# Editing a nanobody against a Leptonema DUF4279 protein

The target was a DUF4279 domain-containing protein from Leptonema, of which the sequence used may be a single domain. The binding site lay mainly on its strands and adjoining loops, a surface that mixes aromatic, aliphatic and charged side chains.

Target sequence: MSESTGWAVFLIQGRNLSTEQLESALHMKPDFLREGRDGMRHWQLNSRLSGRHSINEHVEDLLKRLLPVRKAVRSLPAGLEARFICSVITRNISRGSFELPGNLLLLIGSLQCVLEVHFDVTED

Starting nanobody, a 112-residue VHH: EVQLVESGGGLVQAGGSLRLSCVASGISIELMSLAWYRQPPGNERDWVATINPNFKDEADSVKGRFTVSRDNAKNTLYLQMNSLEPEDTATYYCWDYIERIWGQGTLVTVSS

Residues are numbered sequentially along each chain, without an antibody numbering scheme. All structures and binding outcomes were predictions, obtained by scoring modelled interfaces, and none was measured. Each design was made from, and compared with, the best one so far, called the parent.

## D57->Q and Y97->S

The first design combined D57->Q in CDR2 with Y97->S in CDR3 and was inferior by the score. In the parent, D57 hydrogen-bonded to target T5 and formed a salt bridge with target R91, while Y97 lay against target W7 and S87. The edits removed a charge and an aromatic ring together, and no reliable pose emerged to separate their effects.

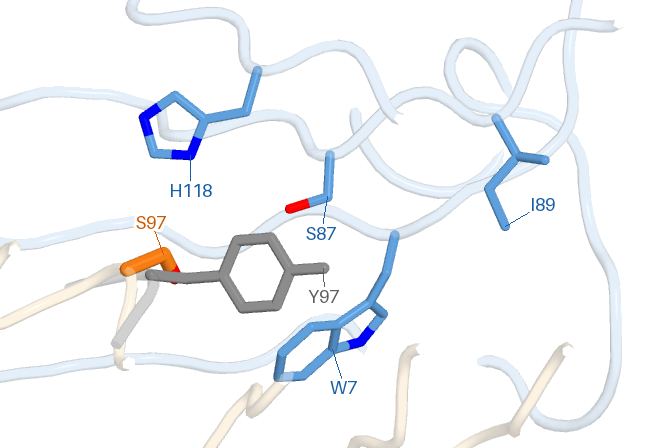
Y97->S near target W7, S87, I89 and H118, with the old side chain gray, the new one orange and target residues blue, as in all close-ups. Throughout, dashed lines are the polar contacts of just the one model drawn; the description keeps to bonds found in a majority of the models.

## D96->Q

The CDR3 edit D96->Q came out far behind in the prediction. The parent's aspartate formed a salt bridge with target R34, which neutral glutamine cannot reproduce. The variant could not be placed with confidence, suggesting that this charge pair helped to anchor the loop.

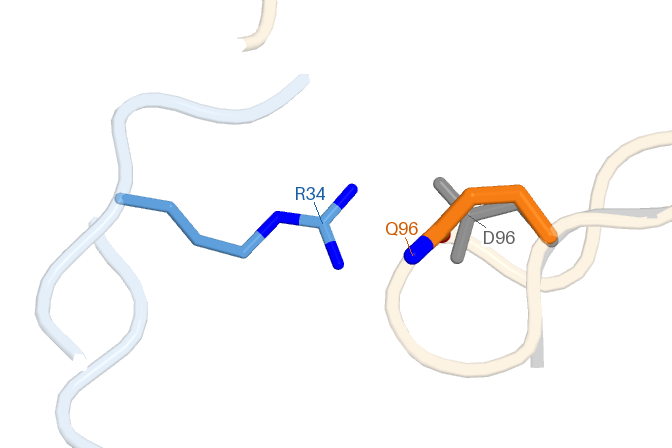
D96->Q beside target R34, with the variant laid onto the parent's pose.

## I98->V

Shortening a CDR3 side chain with I98->V was predicted to be harmful. Isoleucine nestled among target L11, R34, H42 and Q44. Valine is similarly hydrophobic but one carbon smaller and may have filled that space less well, although its pose was too uncertain to show this.

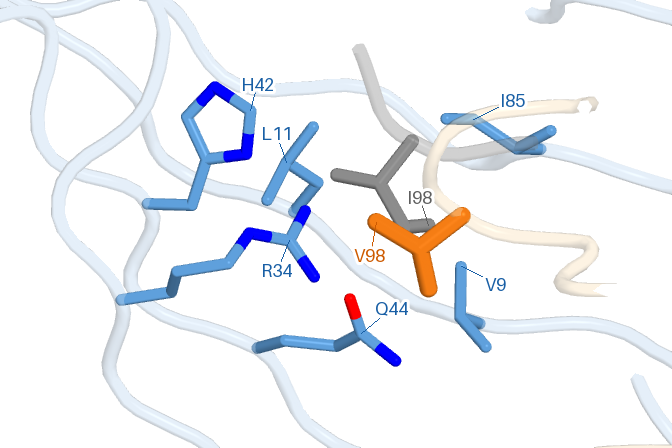
I98->V among target V9, L11, R34, H42, Q44 and I85.

## N52->L and D96->E

Pairing N52->L in CDR2 with D96->E gave a design that was inferior by the score. Binder N52 had only grazed target W7, whereas D96 held the salt bridge to target R34. Glutamate keeps the charge but extends it farther, perhaps too far. With an unresolved pose and two edits, the cause remained open.

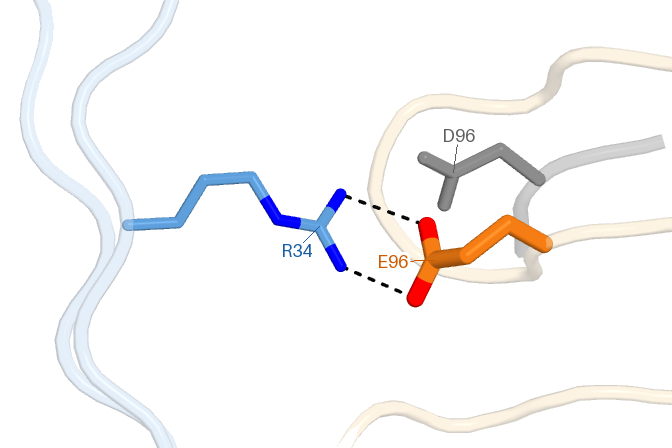
D96->E beside target R34.

## N52->L and N54->H

N52->L, this time with N54->H, came out behind in the prediction. These CDR2 asparagines had made only marginal contact, with target W7 and S47 respectively, so their contacts did not explain the setback. No dependable pose was obtained. Leucine was common to this design and the previous one, but was never tested alone.

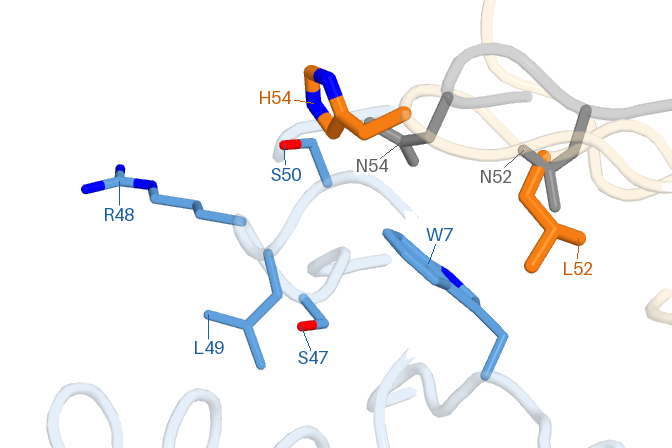
N52->L and N54->H near target W7, S47, R48, L49 and S50.

## E58->D

The CDR2 edit E58->D was predicted to be harmless, with no clear gain. Glutamate had brushed target R91, and aspartate brushed both R91 and R52 of the target. Binder W47 lost contact with target T122. The length of this peripheral acid seemed to matter little, and the starting design remained the parent.

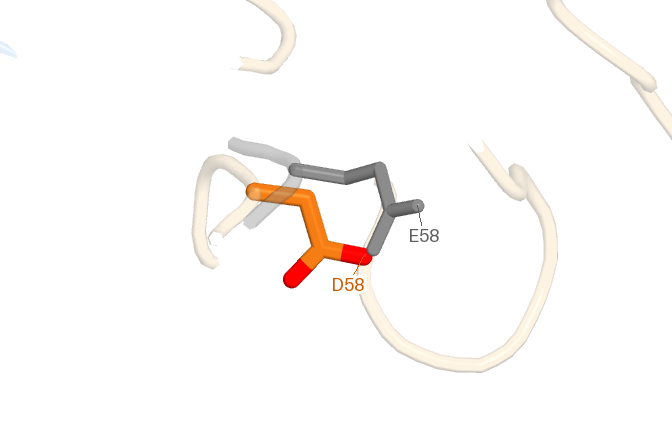
E58->D, with no target residue close enough to be drawn.

## N52->F and N54->D

The combination of N52->F and N54->D was superior by the score. Where binder N52 had hardly reached target W7, phenylalanine rested against both G6 and W7. Binder D54 made no lasting contact, and F55 shifted from target W7 to target R52. The broad ring at position 52 was the likelier contributor, though neither edit was isolated. Both were carried forward.

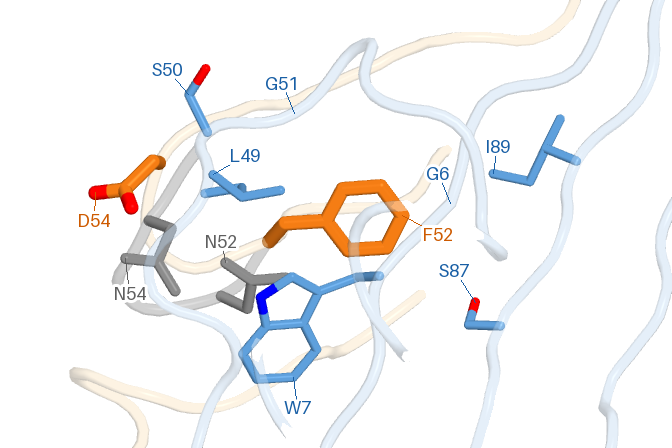
N52->F and N54->D near target G6, W7, G51, S87 and I89.

## E99->D

In CDR3, E99->D came out about level in the prediction. In this parent, E99 formed a salt bridge with target R34, touched G36, and hydrogen-bonded to H42 and, through backbone atoms, to R37. Aspartate retained only the R34 and H42 interactions, which suggested that the carboxylate mattered more than its reach. The parent was kept.

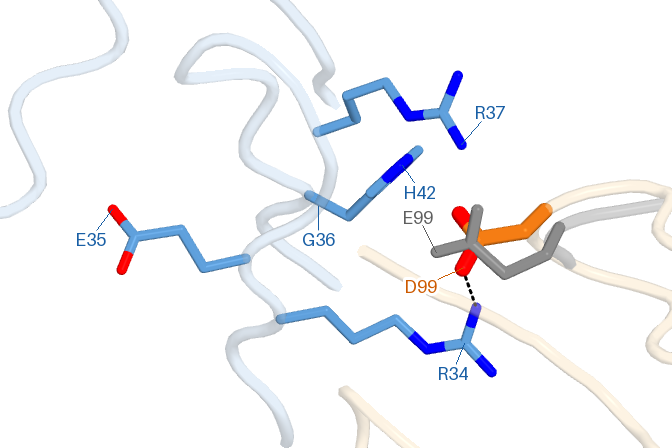
E99->D near target R34, E35, G36, R37 and H42.

## S33->Y and E99->Q

A design carrying S33->Y in CDR1 and E99->Q was far inferior by the score. Binder S33 sat against target W7, where tyrosine may have been too bulky. Glutamine at 99 removed the charge that had paired with target R34. Either could have been responsible, and the modelled complex was too uncertain to decide.

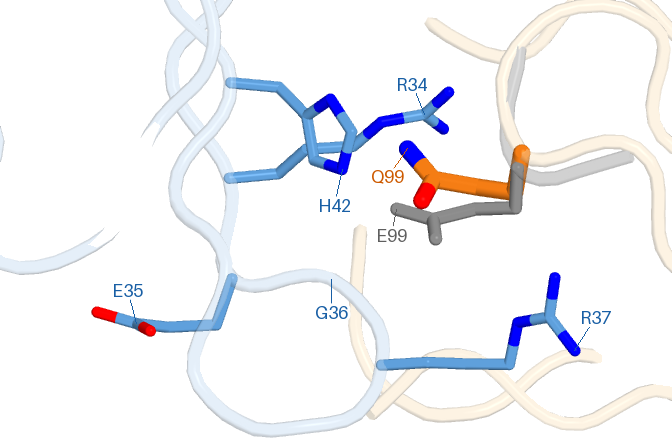
E99->Q near target R34, G36, R37 and H42, with the variant laid onto the parent's pose.

## F55->E

The CDR2 edit F55->E was predicted to be very harmful. Phenylalanine had lain against target G51 and R52. Despite the nearby arginine, the glutamate variant found no convincing pose. One possible reason is the cost of partly burying a carboxylate against this loop without a well-placed partner.

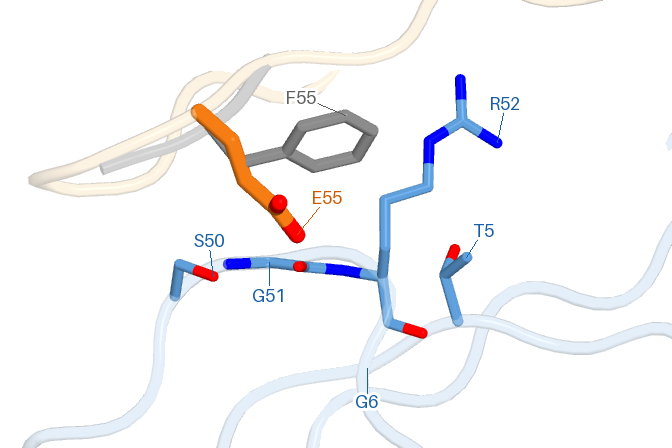
F55->E near target T5, G6, S50, G51 and R52, with the variant laid onto the parent's pose.

## D57->G and E58->Y

Together, D57->G and E58->Y came out behind in the prediction. Glycine gave up the salt bridge from D57 to target R91, and neither new residue held a steady contact. Binder Y37, F55 and D60 also lost interactions with target D120, R52 and T122, respectively. Removing two acids beside an arginine, and making the backbone more flexible, plausibly loosened this edge.

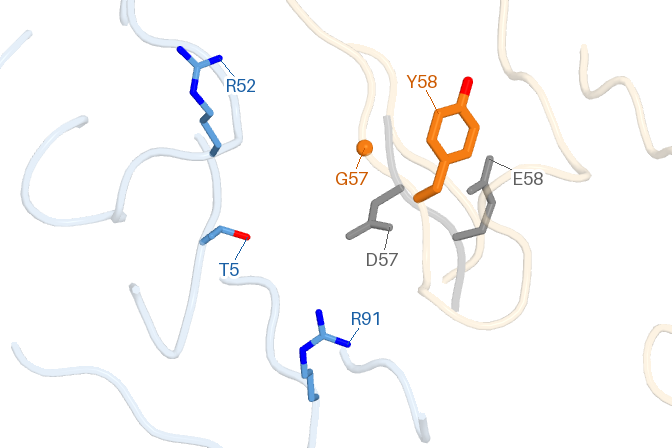
D57->G and E58->Y near target T5, R52 and R91.

## D96->L

With D96->L, the design was far inferior by the score and had no well-defined pose. Leucine offers neither a charge nor a hydrogen bond to target R34, the aspartate's salt-bridge partner. Alongside the glutamine result, this pointed to a need for the acid, since polar and hydrophobic neutral replacements both fared poorly.

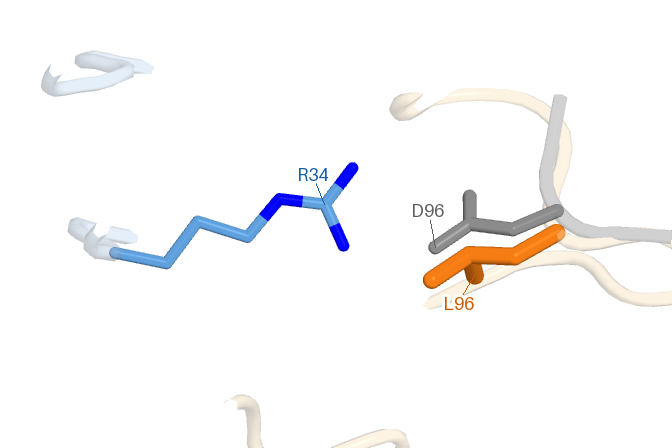
D96->L beside target R34, with the variant laid onto the parent's pose.

## I27->R and I98->P

I27->R in CDR1, combined with I98->P, was predicted to be strongly harmful. Binder I27 had skimmed target R34 and E35, and I98 had leaned on target L11 and R34. Arginine may have been repelled by R34, while proline could have bent CDR3 and reduced its hydrophobic contact. Without a trustworthy pose, both explanations remained tentative.

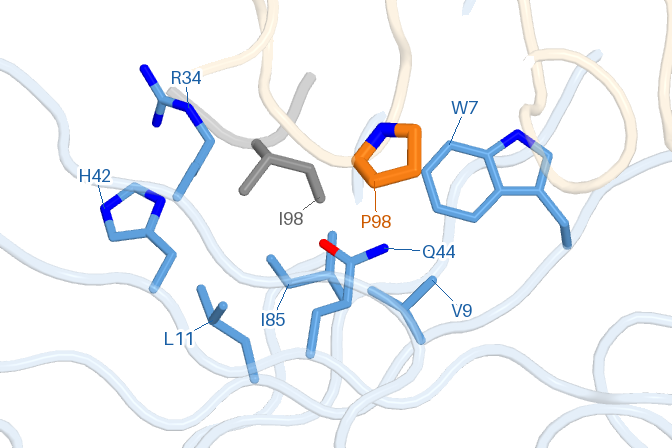
I98->P among target V9, L11, R34, H42, Q44 and I85.

## S33->P

The single edit S33->P came out ahead in the prediction. Proline touched target W7 just as serine had, and the differences appeared in CDR2. Binder F52 gained contacts with target V9 and N46, and F55 moved from target R52 back to W7. A compact, rigid residue may have helped seat the neighbouring loop. This design became the parent.

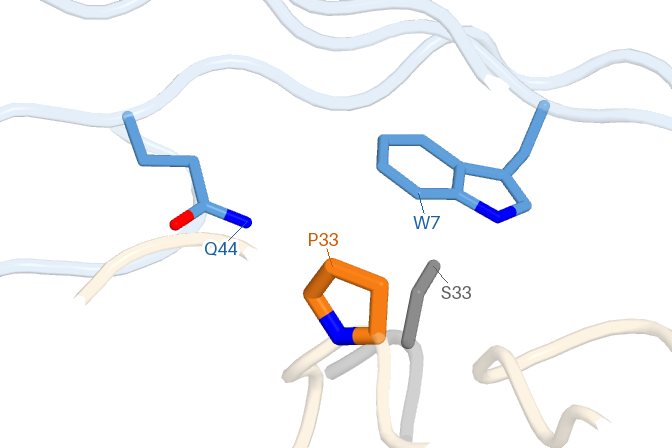
S33->P near target W7 and Q44.

## L31->Q

In CDR1, L31->Q was far superior by the score. Leucine had simply rested against target F32. Glutamine preserved that contact and added hydrogen bonds to target N46 and the backbone of target D31, while its own backbone bonded to target Q44. Its methylene groups could evidently cover the ring while its amide reached polar partners that leucine could not satisfy. The edit was retained.

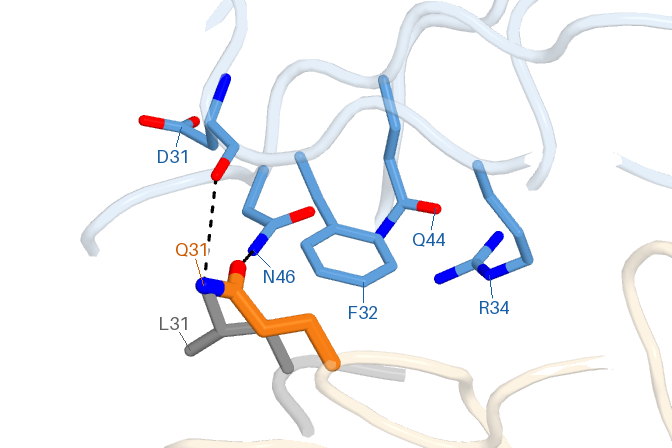
L31->Q among target D31, F32, R34, Q44 and N46.

## E30->R and F55->S

Making E30->R in CDR1 together with F55->S was predicted to be helpful. Binder R30 kept the glutamate's contact with target F32 and its backbone hydrogen bond to target R34, despite the reversed charge. At position 55, contacts with target G6, W7, G51 and I89 gave way to hydrogen bonds from serine to W7 and the G51 backbone.

Elsewhere, binder S28 reached target F32, T50 met target W7, and P33 moved from W7 to target V9. Binder F52 and Y97 lost target N46 and W7, respectively. Position 55 therefore did not require a ring, and a small neutral hydroxyl may have fitted where glutamate, in an earlier parent, had not. The gain could not be assigned to either edit, and both were carried forward.

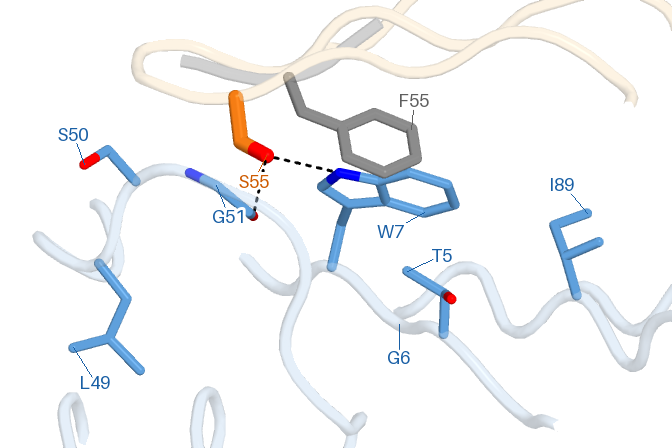
F55->S near target G6, W7, S50, G51 and I89.

## F52->Y and Y97->I

The design with F52->Y and Y97->I came out far behind in the prediction. Binder F52 had covered target W7, A8, V9 and S87, whereas tyrosine touched W7 and G51. Isoleucine at 97 kept target H118 but lost the contact and hydrogen bond with S87. Binder P33 and P53 also slid from target V9 to W7. The added hydroxyl may have displaced CDR2, but the loss of Y97 could equally have been responsible.

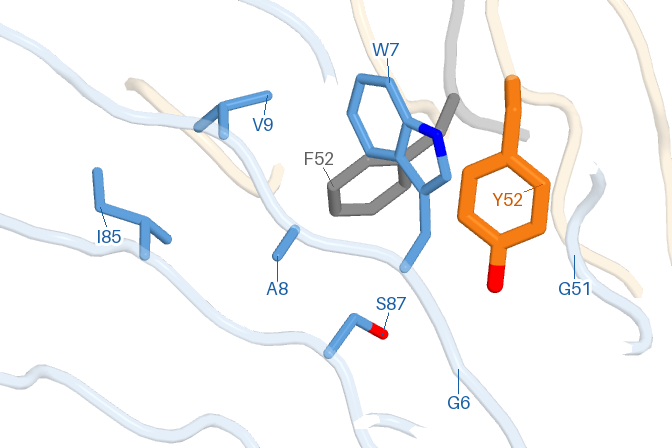
F52->Y near target W7, A8, V9, G51 and S87.

## E99->T

E99->T was far inferior by the score, and the binder adopted a different pose. In this parent, E99 made a salt bridge and backbone hydrogen bonds with target R37, and a hydrogen bond with target H42. Threonine merely touched target R34. Given the tolerance of aspartate, the missing negative charge was a likely cause.

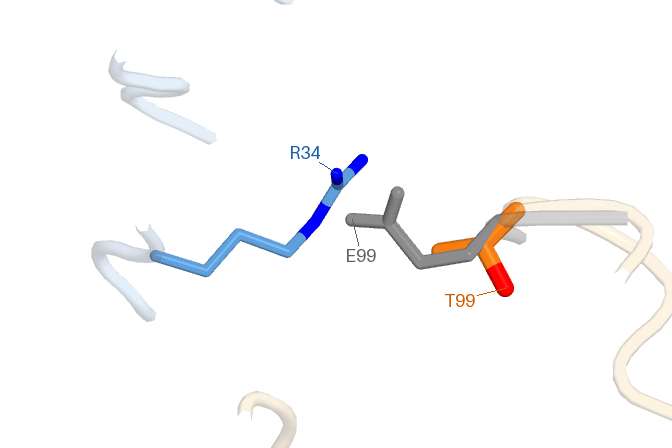
E99->T beside target R34, with the parent laid onto the new pose.

## The resulting design and the target's preferences

The best design carried E30->R, L31->Q, S33->P, N52->F, N54->D and F55->S. It came out far ahead of the start in the prediction, with a confidently modelled interface.

Final sequence: EVQLVESGGGLVQAGGSLRLSCVASGISIRQMPLAWYRQPPGNERDWVATIFPDSKDEADSVKGRFTVSRDNAKNTLYLQMNSLEPEDTATYYCWDYIERIWGQGTLVTVSS

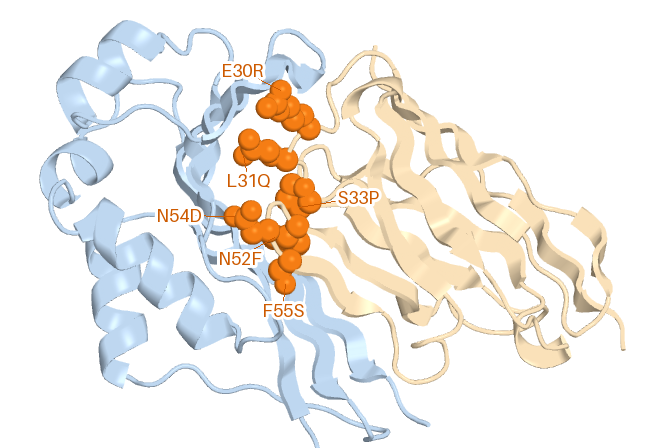
The whole final complex, with the target pale blue, the binder pale orange and side chains that differ from the start as orange spheres.

In CDR1, the predictions favored glutamine at binder position 31, combining contact with target F32 and hydrogen bonds to the surrounding strands, and a compact proline at 33. In CDR2, they favored phenylalanine at 52 across target W7, A8, V9 and S87, and serine at 55 beside W7 and G51, although each arrived with a second edit.

The predictions also favored conserving CDR3: an acid at 99 for target H42 and the nearby arginines, isoleucine at 98 against target L11, and aspartate at 96, although its bridge to target R34 was absent from the final model. Support for binder Y97 against target S87 and H118, and for D57 beside target R91, came only from paired edits. Framework Y37 and W47, near target D120, and the bridge from binder R100 to target E116 completed the interface but were never edited.

The changes that the predictions most clearly disfavored were neutralizing binder position 96 or 99, shortening 98, and placing glutamate at 55.